# Mutations at the interface between a nanobody and ZapA

The target is the cell division protein ZapA from Minwuia: MPHVTVSINGRDHVIGCGEGEEDRVRQLAAFVDKRATELVDGGMKVPDARLMMMTALMIADELATAYEELDAARAGGGSDGEANDGRAREIADRLEALAERMESFSSTG

The starting binder is a nanobody (VHH): QVQLQESGGGLVQAGGSLRLSCAVSGITVSRAILYWYRQAPGKQRELVAIILRAGVTFYADSAKGRFTISRDNTKNTVYLQMDNLKPEDTAVYYCNAEYGGVNYWGQGTQVTVSS

Folding the sequences together gives this model.
Amino acid sequence: MPHVTVSINGRDHVIGCGEGEEDRVRQLAAFVDKRATELVDGGMKVPDARLMMMTALMIADELATAYEELDAARAGGGSDGEANDGRAREIADRLEALAERMESFSSTG
Amino acid sequence: QVQLQESGGGLVQAGGSLRLSCAVSGITVSRAILYWYRQAPGKQRELVAIILRAGVTFYADSAKGRFTISRDNTKNTVYLQMDNLKPEDTAVYYCNAEYGGVNYWGQGTQVTVSS
Repeated sequence: MPHVTVSINGRDHVIGCGEGEEDRVRQLAAFVDKRATELVDGGMKVPDARLMMMTALMIADELATAYEELDAARAGGGSDGEANDGRAREIADRLEALAERMESFSSTG
Repeated sequence: QVQLQESGGGLVQAGGSLRLSCAVSGITVSRAILYWYRQAPGKQRELVAIILRAGVTFYADSAKGRFTISRDNTKNTVYLQMDNLKPEDTAVYYCNAEYGGVNYWGQGTQVTVSS
């Protein structure tokens, strides 16, 4: 089983992963680290466990919102095709942009 | 076009209160993470408060217990209630909306707390 070392808020973690998934794990960790670092740099002086909880809530909040928007686009497909197509495209573009940002972090690291 | 406009700043005596407003257009505040930052002269911009899409709030230690972030989804506006103000709270206050991975900034509103 391959392992990767990732850094979150200045602390290293060794994480086991599937073969060929090393870069994906690095990208995910970089995304988590960016959120945690933004809080710390903004003056959130809290214990690491609380910082990780806050970071996790920020990420979960964004994910839940994205899923709600995706579900709404799918459920509304029969009411106004152009409006619903526009929303679905916007959500897909946002998700793809997030994926590209994560890949960009990985390629620089 | 996304725009954020802060208002409600001004001069206030120590111990007083102010309520800052940030009117948002071009995006829906209920689908954004909203932040308040401040920047004193010669200092780095610092985070003051966050409100998540689900309404969960976080505060910097300097603001905890004195400041309250809130939003009104019907007016598409985010607020910062600042109580028990101190001279060290003197700064330009900025609202920021994070939507779709992009941060949008207002122009800022000056808060001056005299002793």

The site is largely helical. ZapA offers a hydrophobic patch (Leu39, Met53, Met54, Leu57, Met58), an acidic stretch (Asp61, Glu62, Glu68, Glu69) and a loop around Met44. In the nanobody's CDR2, Ile50, Leu52 and Phe58 cover Met44 and part of the patch, while Arg53 and Ala54 engage target Asp61. Binder Arg31 and Glu98 form salt bridges with target Glu69 and Arg35, respectively.

All structures and binding effects here are model predictions, and experiments might show otherwise. Numbering is sequential along each chain and follows no antibody scheme. Each step mutates the incumbent, the best design so far, and is compared with it.

## Step 1: Leu52Phe+Tyr99Leu

With Leu52Phe+Tyr99Leu, predicted affinity falls sharply. Binder Leu52 rests against target Leu57, Met58 and Asp61, whereas Tyr99 in CDR3 has no steady partner. The variant cannot be placed reliably. A rigid ring may fit poorly at position 52, although the two effects are not separated.

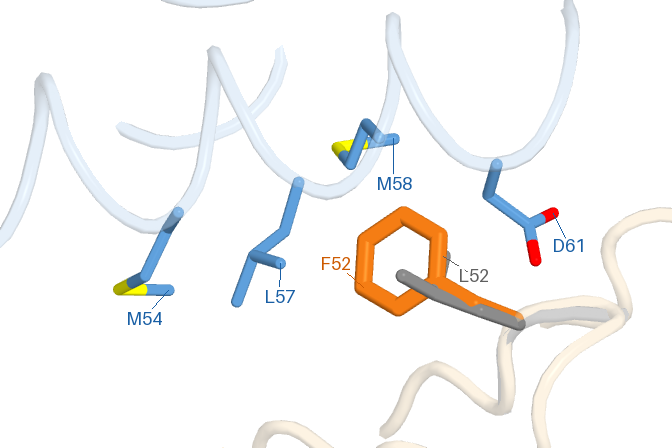
Leu52Phe overlaid on the earlier pose, with the old side chain gray, the new one orange, and target Met54, Leu57, Met58 and Asp61 blue. The close-ups each come from a single predicted structure, whose polar contacts are dashed; the description keeps to bonds found in a majority of the models.

## Step 2: Leu52Arg+Arg53Pro

Leu52Arg+Arg53Pro is computed to be strongly unfavorable, and no dependable complex emerges. Arginine brings charge to a largely hydrophobic contact. Proline cannot reproduce the salt bridge from binder Arg53 to target Asp61, and it lacks a backbone hydrogen bond donor. Either mutation could be responsible.

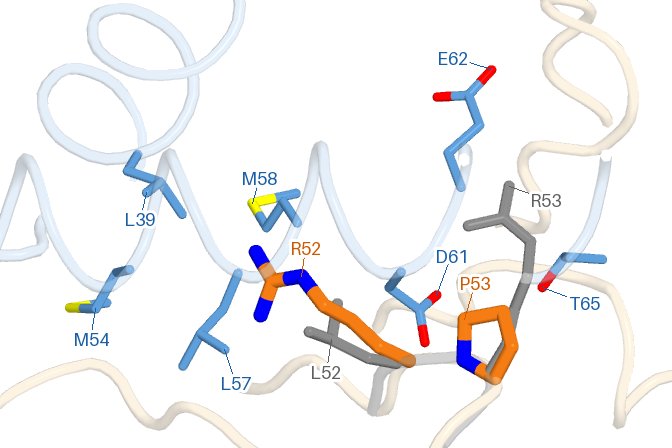
Leu52Arg+Arg53Pro on the earlier pose, near target Leu57, Met58, Asp61 and Thr65.

## Step 3: Arg31Tyr+Leu52Arg

The Arg31Tyr+Leu52Arg variant is predicted to bind far worse. Its position on ZapA is uncertain. Tyrosine removes the CDR1 charge that pairs with target Glu69, but the shared Leu52Arg suggests a cause in common with the previous step.

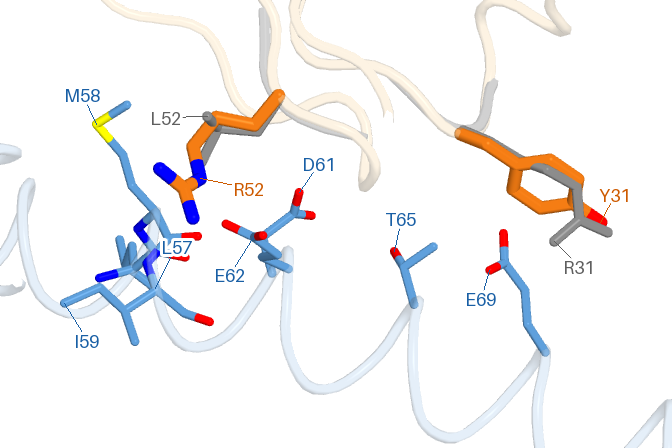
Arg31Tyr+Leu52Arg on the earlier pose, with target Leu57, Met58, Asp61 and Glu69.

## Step 4: Arg53Tyr

Arg53Tyr alone is expected to reduce affinity. The arginine lies against target Asp61 and Thr65 and complements the charge of Asp61. With neutral tyrosine no clear binding mode is found, which suggests that this acidic surface prefers a cation.

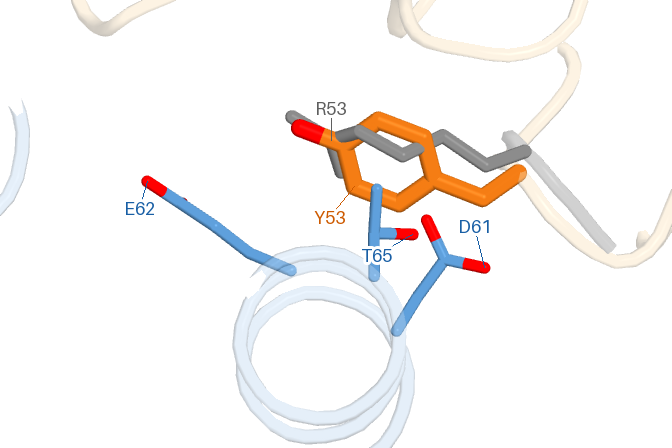
Arg53Tyr on the earlier pose, beside target Asp61, Glu62 and Thr65.

## Step 5: Arg53Lys+Tyr59Trp

Predicted binding is stronger with Arg53Lys+Tyr59Trp, which becomes the incumbent. Lysine keeps the backbone hydrogen bond to target Asp61 and the contacts with Asp61 and Thr65, but its salt bridge goes to Glu62.

In CDR2, Tyr59 only grazes target Met44, whereas the larger tryptophan lies against target Arg50. A potentially repulsive approach between that arginine and binder Lys64 also disappears. The gain belongs to the pair, since neither mutation is tested alone.

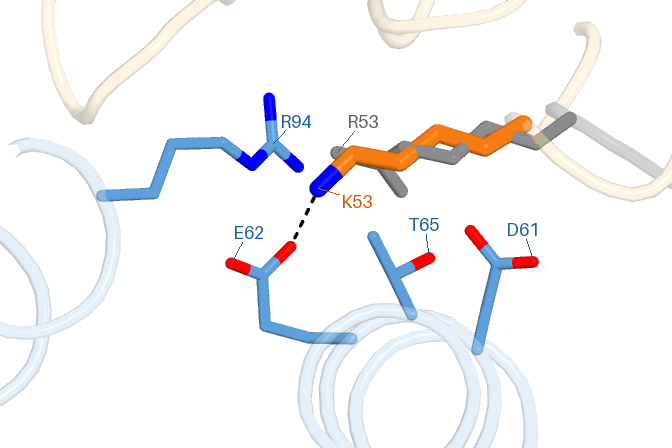
Arg53Lys with target Asp61, Glu62 and Thr65.

## Step 6: Leu52His+Lys53Glu

Leu52His+Lys53Glu makes predicted binding much weaker. No reliable complex is available to inspect, but histidine brings polarity to the hydrophobic patch, and glutamate would probably be repelled by target Asp61 and Glu62.

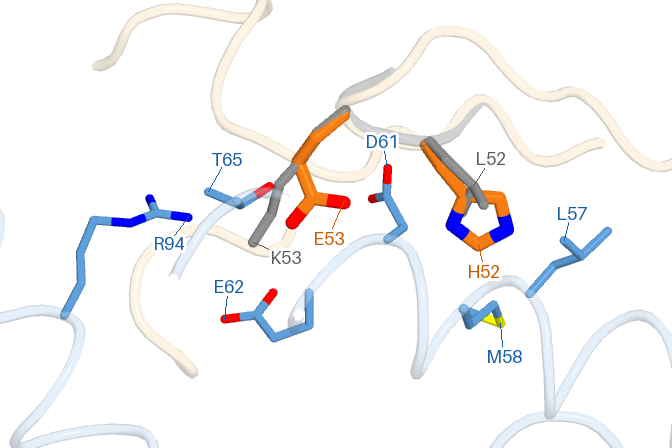
Leu52His+Lys53Glu on the earlier pose, near target Leu57, Met58, Asp61 and Glu62.

## Step 7: Ala54His

Predicted affinity rises with Ala54His, and the mutation is carried forward. Alanine contributes only a backbone hydrogen bond to target Asp61. Histidine retains it, adds hydrogen bonds to target Asp61 and Glu68, and fits against both as well as Ala64 and Thr65. Its polar ring appears to occupy helix surface that a methyl group cannot reach. The salt bridge from binder Arg31 to target Glu69 also reappears.

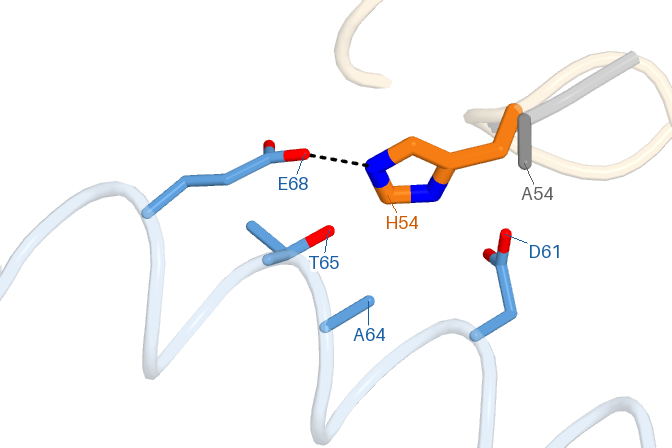
Ala54His with target Asp61, Ala64, Thr65 and Glu68.

## Step 8: Lys53Arg+Phe58Tyr

Lys53Arg+Phe58Tyr is expected to reduce affinity greatly. The restored arginine pairs with target Asp61 instead of Glu62 and approaches the like charge of target Arg35. Binder Phe58 touches target Met54 and Leu57, while tyrosine keeps Met54 but exchanges Leu57 for Met44 and Arg50.

The nanobody shifts, and its framework Asp61 gains a salt bridge to target Arg50 but loses a backbone hydrogen bond to target Lys45. Because the starting design accommodates Arg53, the tyrosine is the likelier cause.

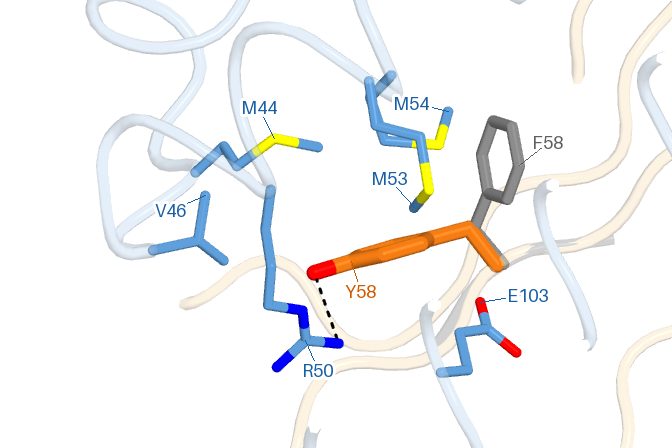
Phe58Tyr, with the old binder overlaid on the new pose, near target Met44, Arg50 and Met54.

## Step 9: Ile50Val+Leu52Glu

For Ile50Val+Leu52Glu, predicted affinity falls steeply, and the model settles on no convincing arrangement. Valine shortens the side chain that meets target Met44. Glutamate would put negative charge beside target Met58 and Asp61, plausibly the larger penalty.

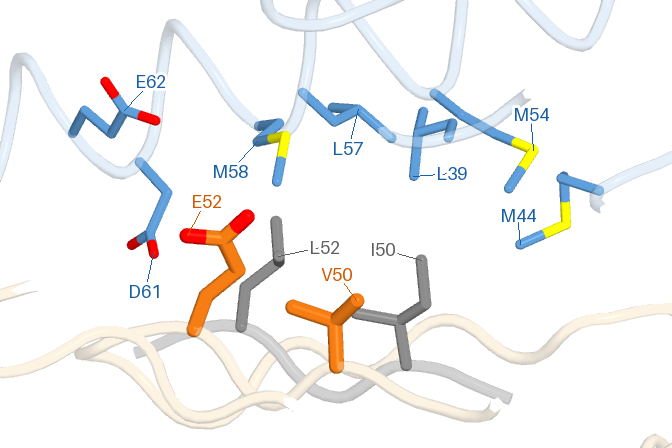
Ile50Val+Leu52Glu with target Met44, Leu57, Met58 and Asp61.

## Step 10: Arg31Ile+Tyr35Met

The CDR1 pair Arg31Ile+Tyr35Met is computed to be highly unfavorable. Position 31 loses its salt bridge to target Glu69, and position 35 its glancing contact with target Arg35 and Met58. Neither replacement finds a steady partner, though these modest losses may not fully explain so large an effect.

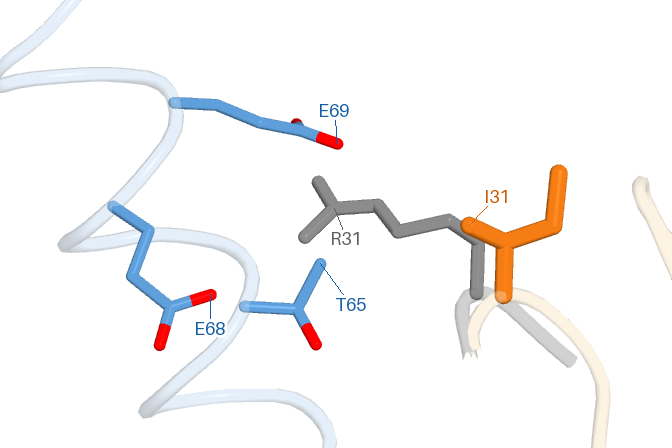
Arg31Ile with target Thr65, Glu68 and Glu69.

## Step 11: Leu52Lys+Lys53Asn

With Leu52Lys+Lys53Asn, the nanobody is predicted to bind much worse. Its placement is unresolved. The pair moves a positive charge from position 53, where it meets target Glu62, to position 52 against target Met58, probably spoiling both contacts.

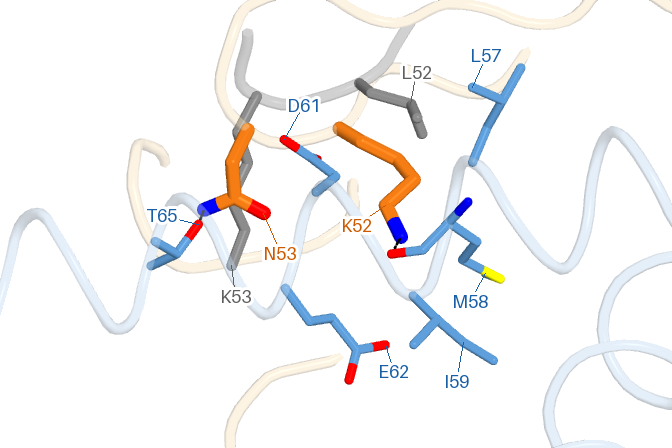
Leu52Lys+Lys53Asn with target Leu57, Met58, Asp61 and Glu62.

## Step 12: Phe58Tyr

Phe58Tyr by itself leaves predicted binding far weaker. The ring again trades target Leu57 for Met44. Binder Ile50 loses its own contact with that methionine, and the backbone bond to target Lys45 breaks. One added hydroxyl is thus enough for a large loss, perhaps because it is costly to bury among nonpolar side chains.

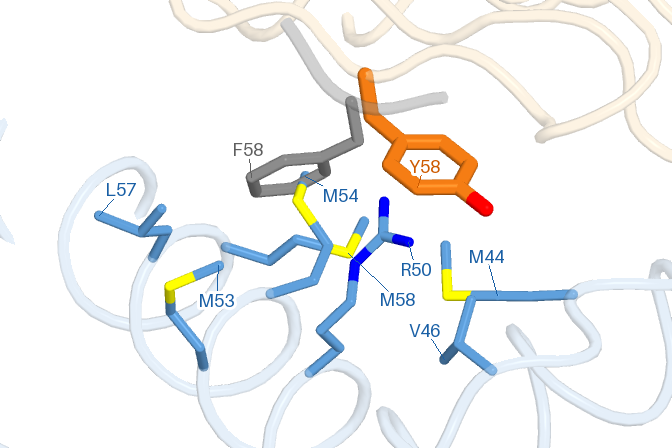
Phe58Tyr with target Met44, Met53, Met54 and Leu57.

## Step 13: Ile50Trp+Lys53Met

A large fall in predicted affinity follows Ile50Trp+Lys53Met. Tryptophan extends from target Met44 to Leu39 and Met54, while methionine lies along target Asp61, Glu62 and Thr65 without a salt bridge. Framework interactions also go, namely binder Tyr37 with target Gly42 and the backbone bond to target Lys45. The added packing seemingly cannot offset lost charge, excess bulk or both.

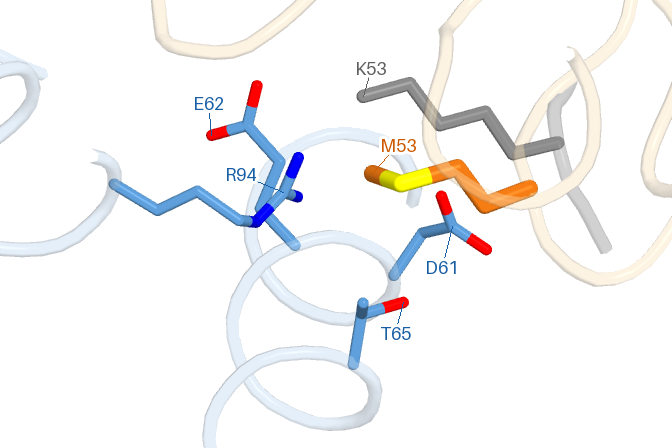
Lys53Met with target Asp61, Glu62 and Thr65.

## Step 14: Ile50Phe+Phe58Leu

Ile50Phe+Phe58Leu is expected to enhance affinity, and both mutations join the incumbent. Where isoleucine meets only target Met44, phenylalanine also reaches Leu39, Met54 and Met58. Binder Leu58 sits on target Met53 and Met54, and binder Leu52 takes up the contact with target Leu57.

Enlarging one side chain while shrinking the other may match the methionine-rich surface better, although their contributions are not isolated. The gain comes despite the loss of binder Arg31's salt bridge and of His54's packing against target Asp61.

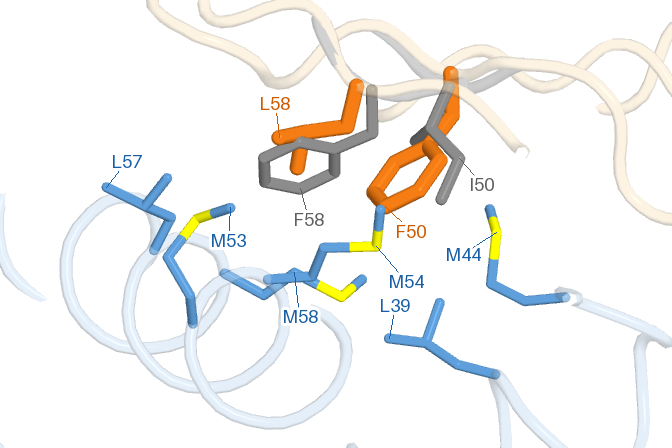
Ile50Phe+Phe58Leu with target Leu39, Met44, Met53, Met54, Leu57 and Met58.

## Step 15: His54Tyr+Val56Trp

His54Tyr+Val56Trp is predicted to bind worse. Tryptophan in CDR2 makes fuller contact with target Leu57, which valine scarcely reaches. Tyrosine keeps the backbone bond to target Asp61, a hydrogen bond to Glu68 and contact with Ala64. It lacks histidine's additional bond to Asp61 and its packing against Thr65 and Glu68, losses that may outweigh anything the tryptophan adds.

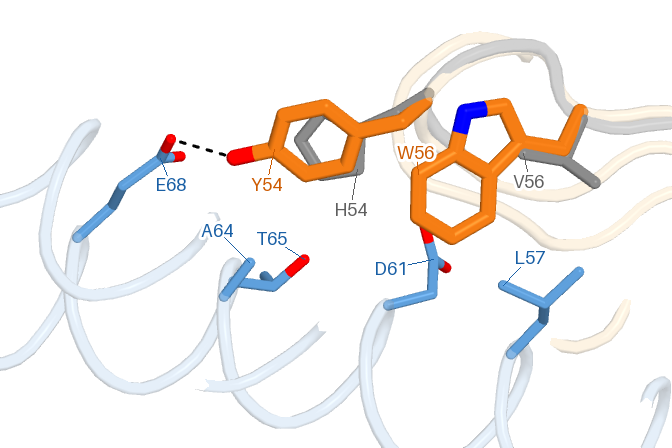
His54Tyr+Val56Trp, with the old binder overlaid on the new pose, near target Leu57, Asp61, Ala64 and Glu68.

## Step 16: Leu52Lys

On its own, Leu52Lys is computed to be very unfavorable. Leucine's contacts with target Leu57, Met58 and Asp61 give way to no well-defined complex. A change at this position alone therefore suffices, probably because it needs a nonpolar side chain of about leucine's shape.

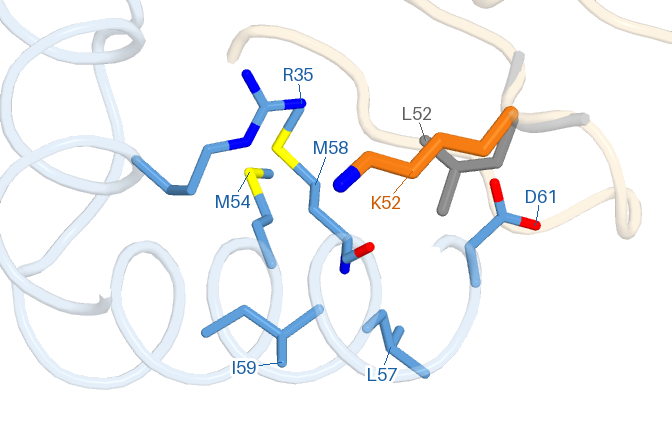
Leu52Lys on the earlier pose, with target Arg35, Leu57, Met58 and Asp61.

## Step 17: Leu58Tyr

Predicted binding is much weaker after Leu58Tyr. The side chain leaves target Met53 and Met54 for Met44, and the nanobody moves. Binder Phe50 loses target Met58, while binder Leu47 loses target Met44 and its backbone bond to Gly43. Once more, the hydroxyl-bearing ring seems ill suited to this hydrophobic surface.

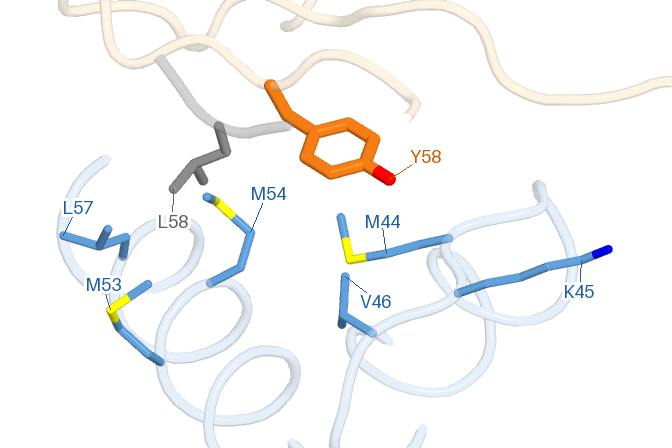
Leu58Tyr with target Met44, Met53 and Met54.

## The resulting design: Ile50Phe+Arg53Lys+Ala54His+Phe58Leu+Tyr59Trp

The best design combines steps 5, 7 and 14. It is predicted to bind far better than the starting nanobody, and its interface is modelled with confidence.

Its sequence is: QVQLQESGGGLVQAGGSLRLSCAVSGITVSRAILYWYRQAPGKQRELVAFILKHGVTLWADSAKGRFTISRDNTKNTVYLQMDNLKPEDTAVYYCNAEYGGVNYWGQGTQVTVSS

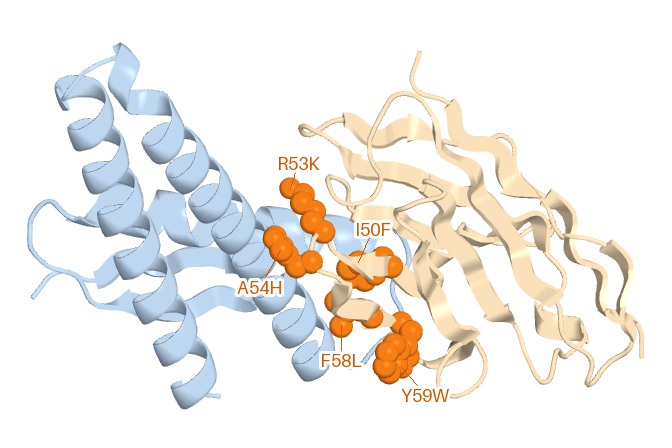
The final complex, with ZapA pale blue, the nanobody pale orange and the mutated side chains as orange spheres.

## What ZapA asks of a binder

The predictions favor an interface carried by CDR2, with nonpolar side chains over the methionine-rich patch. Binder Phe50 and Leu58 work as a pair, alongside leucine at 52. Along the acidic helix, they favor a cation at binder position 53, here lysine facing target Glu62, and a compact hydrogen-bonding ring at 54, here histidine between target Asp61 and Glu68. Binder Trp59 is retained, but its own contribution is unknown.

Around this core, framework Tyr37, Leu47 and Asp61 hold the target segment from Gly42 to Val46, partly through backbone hydrogen bonds, and Glu98 in CDR3 pairs with target Arg35.

The predictions disfavor tyrosine at binder position 58, every tested variant that replaces Leu52 and every one that removes the positive charge at 53, although most of the last two groups carry a second mutation. They also suggest that extra bulk is of little use when it comes with the loss of established hydrogen bonds.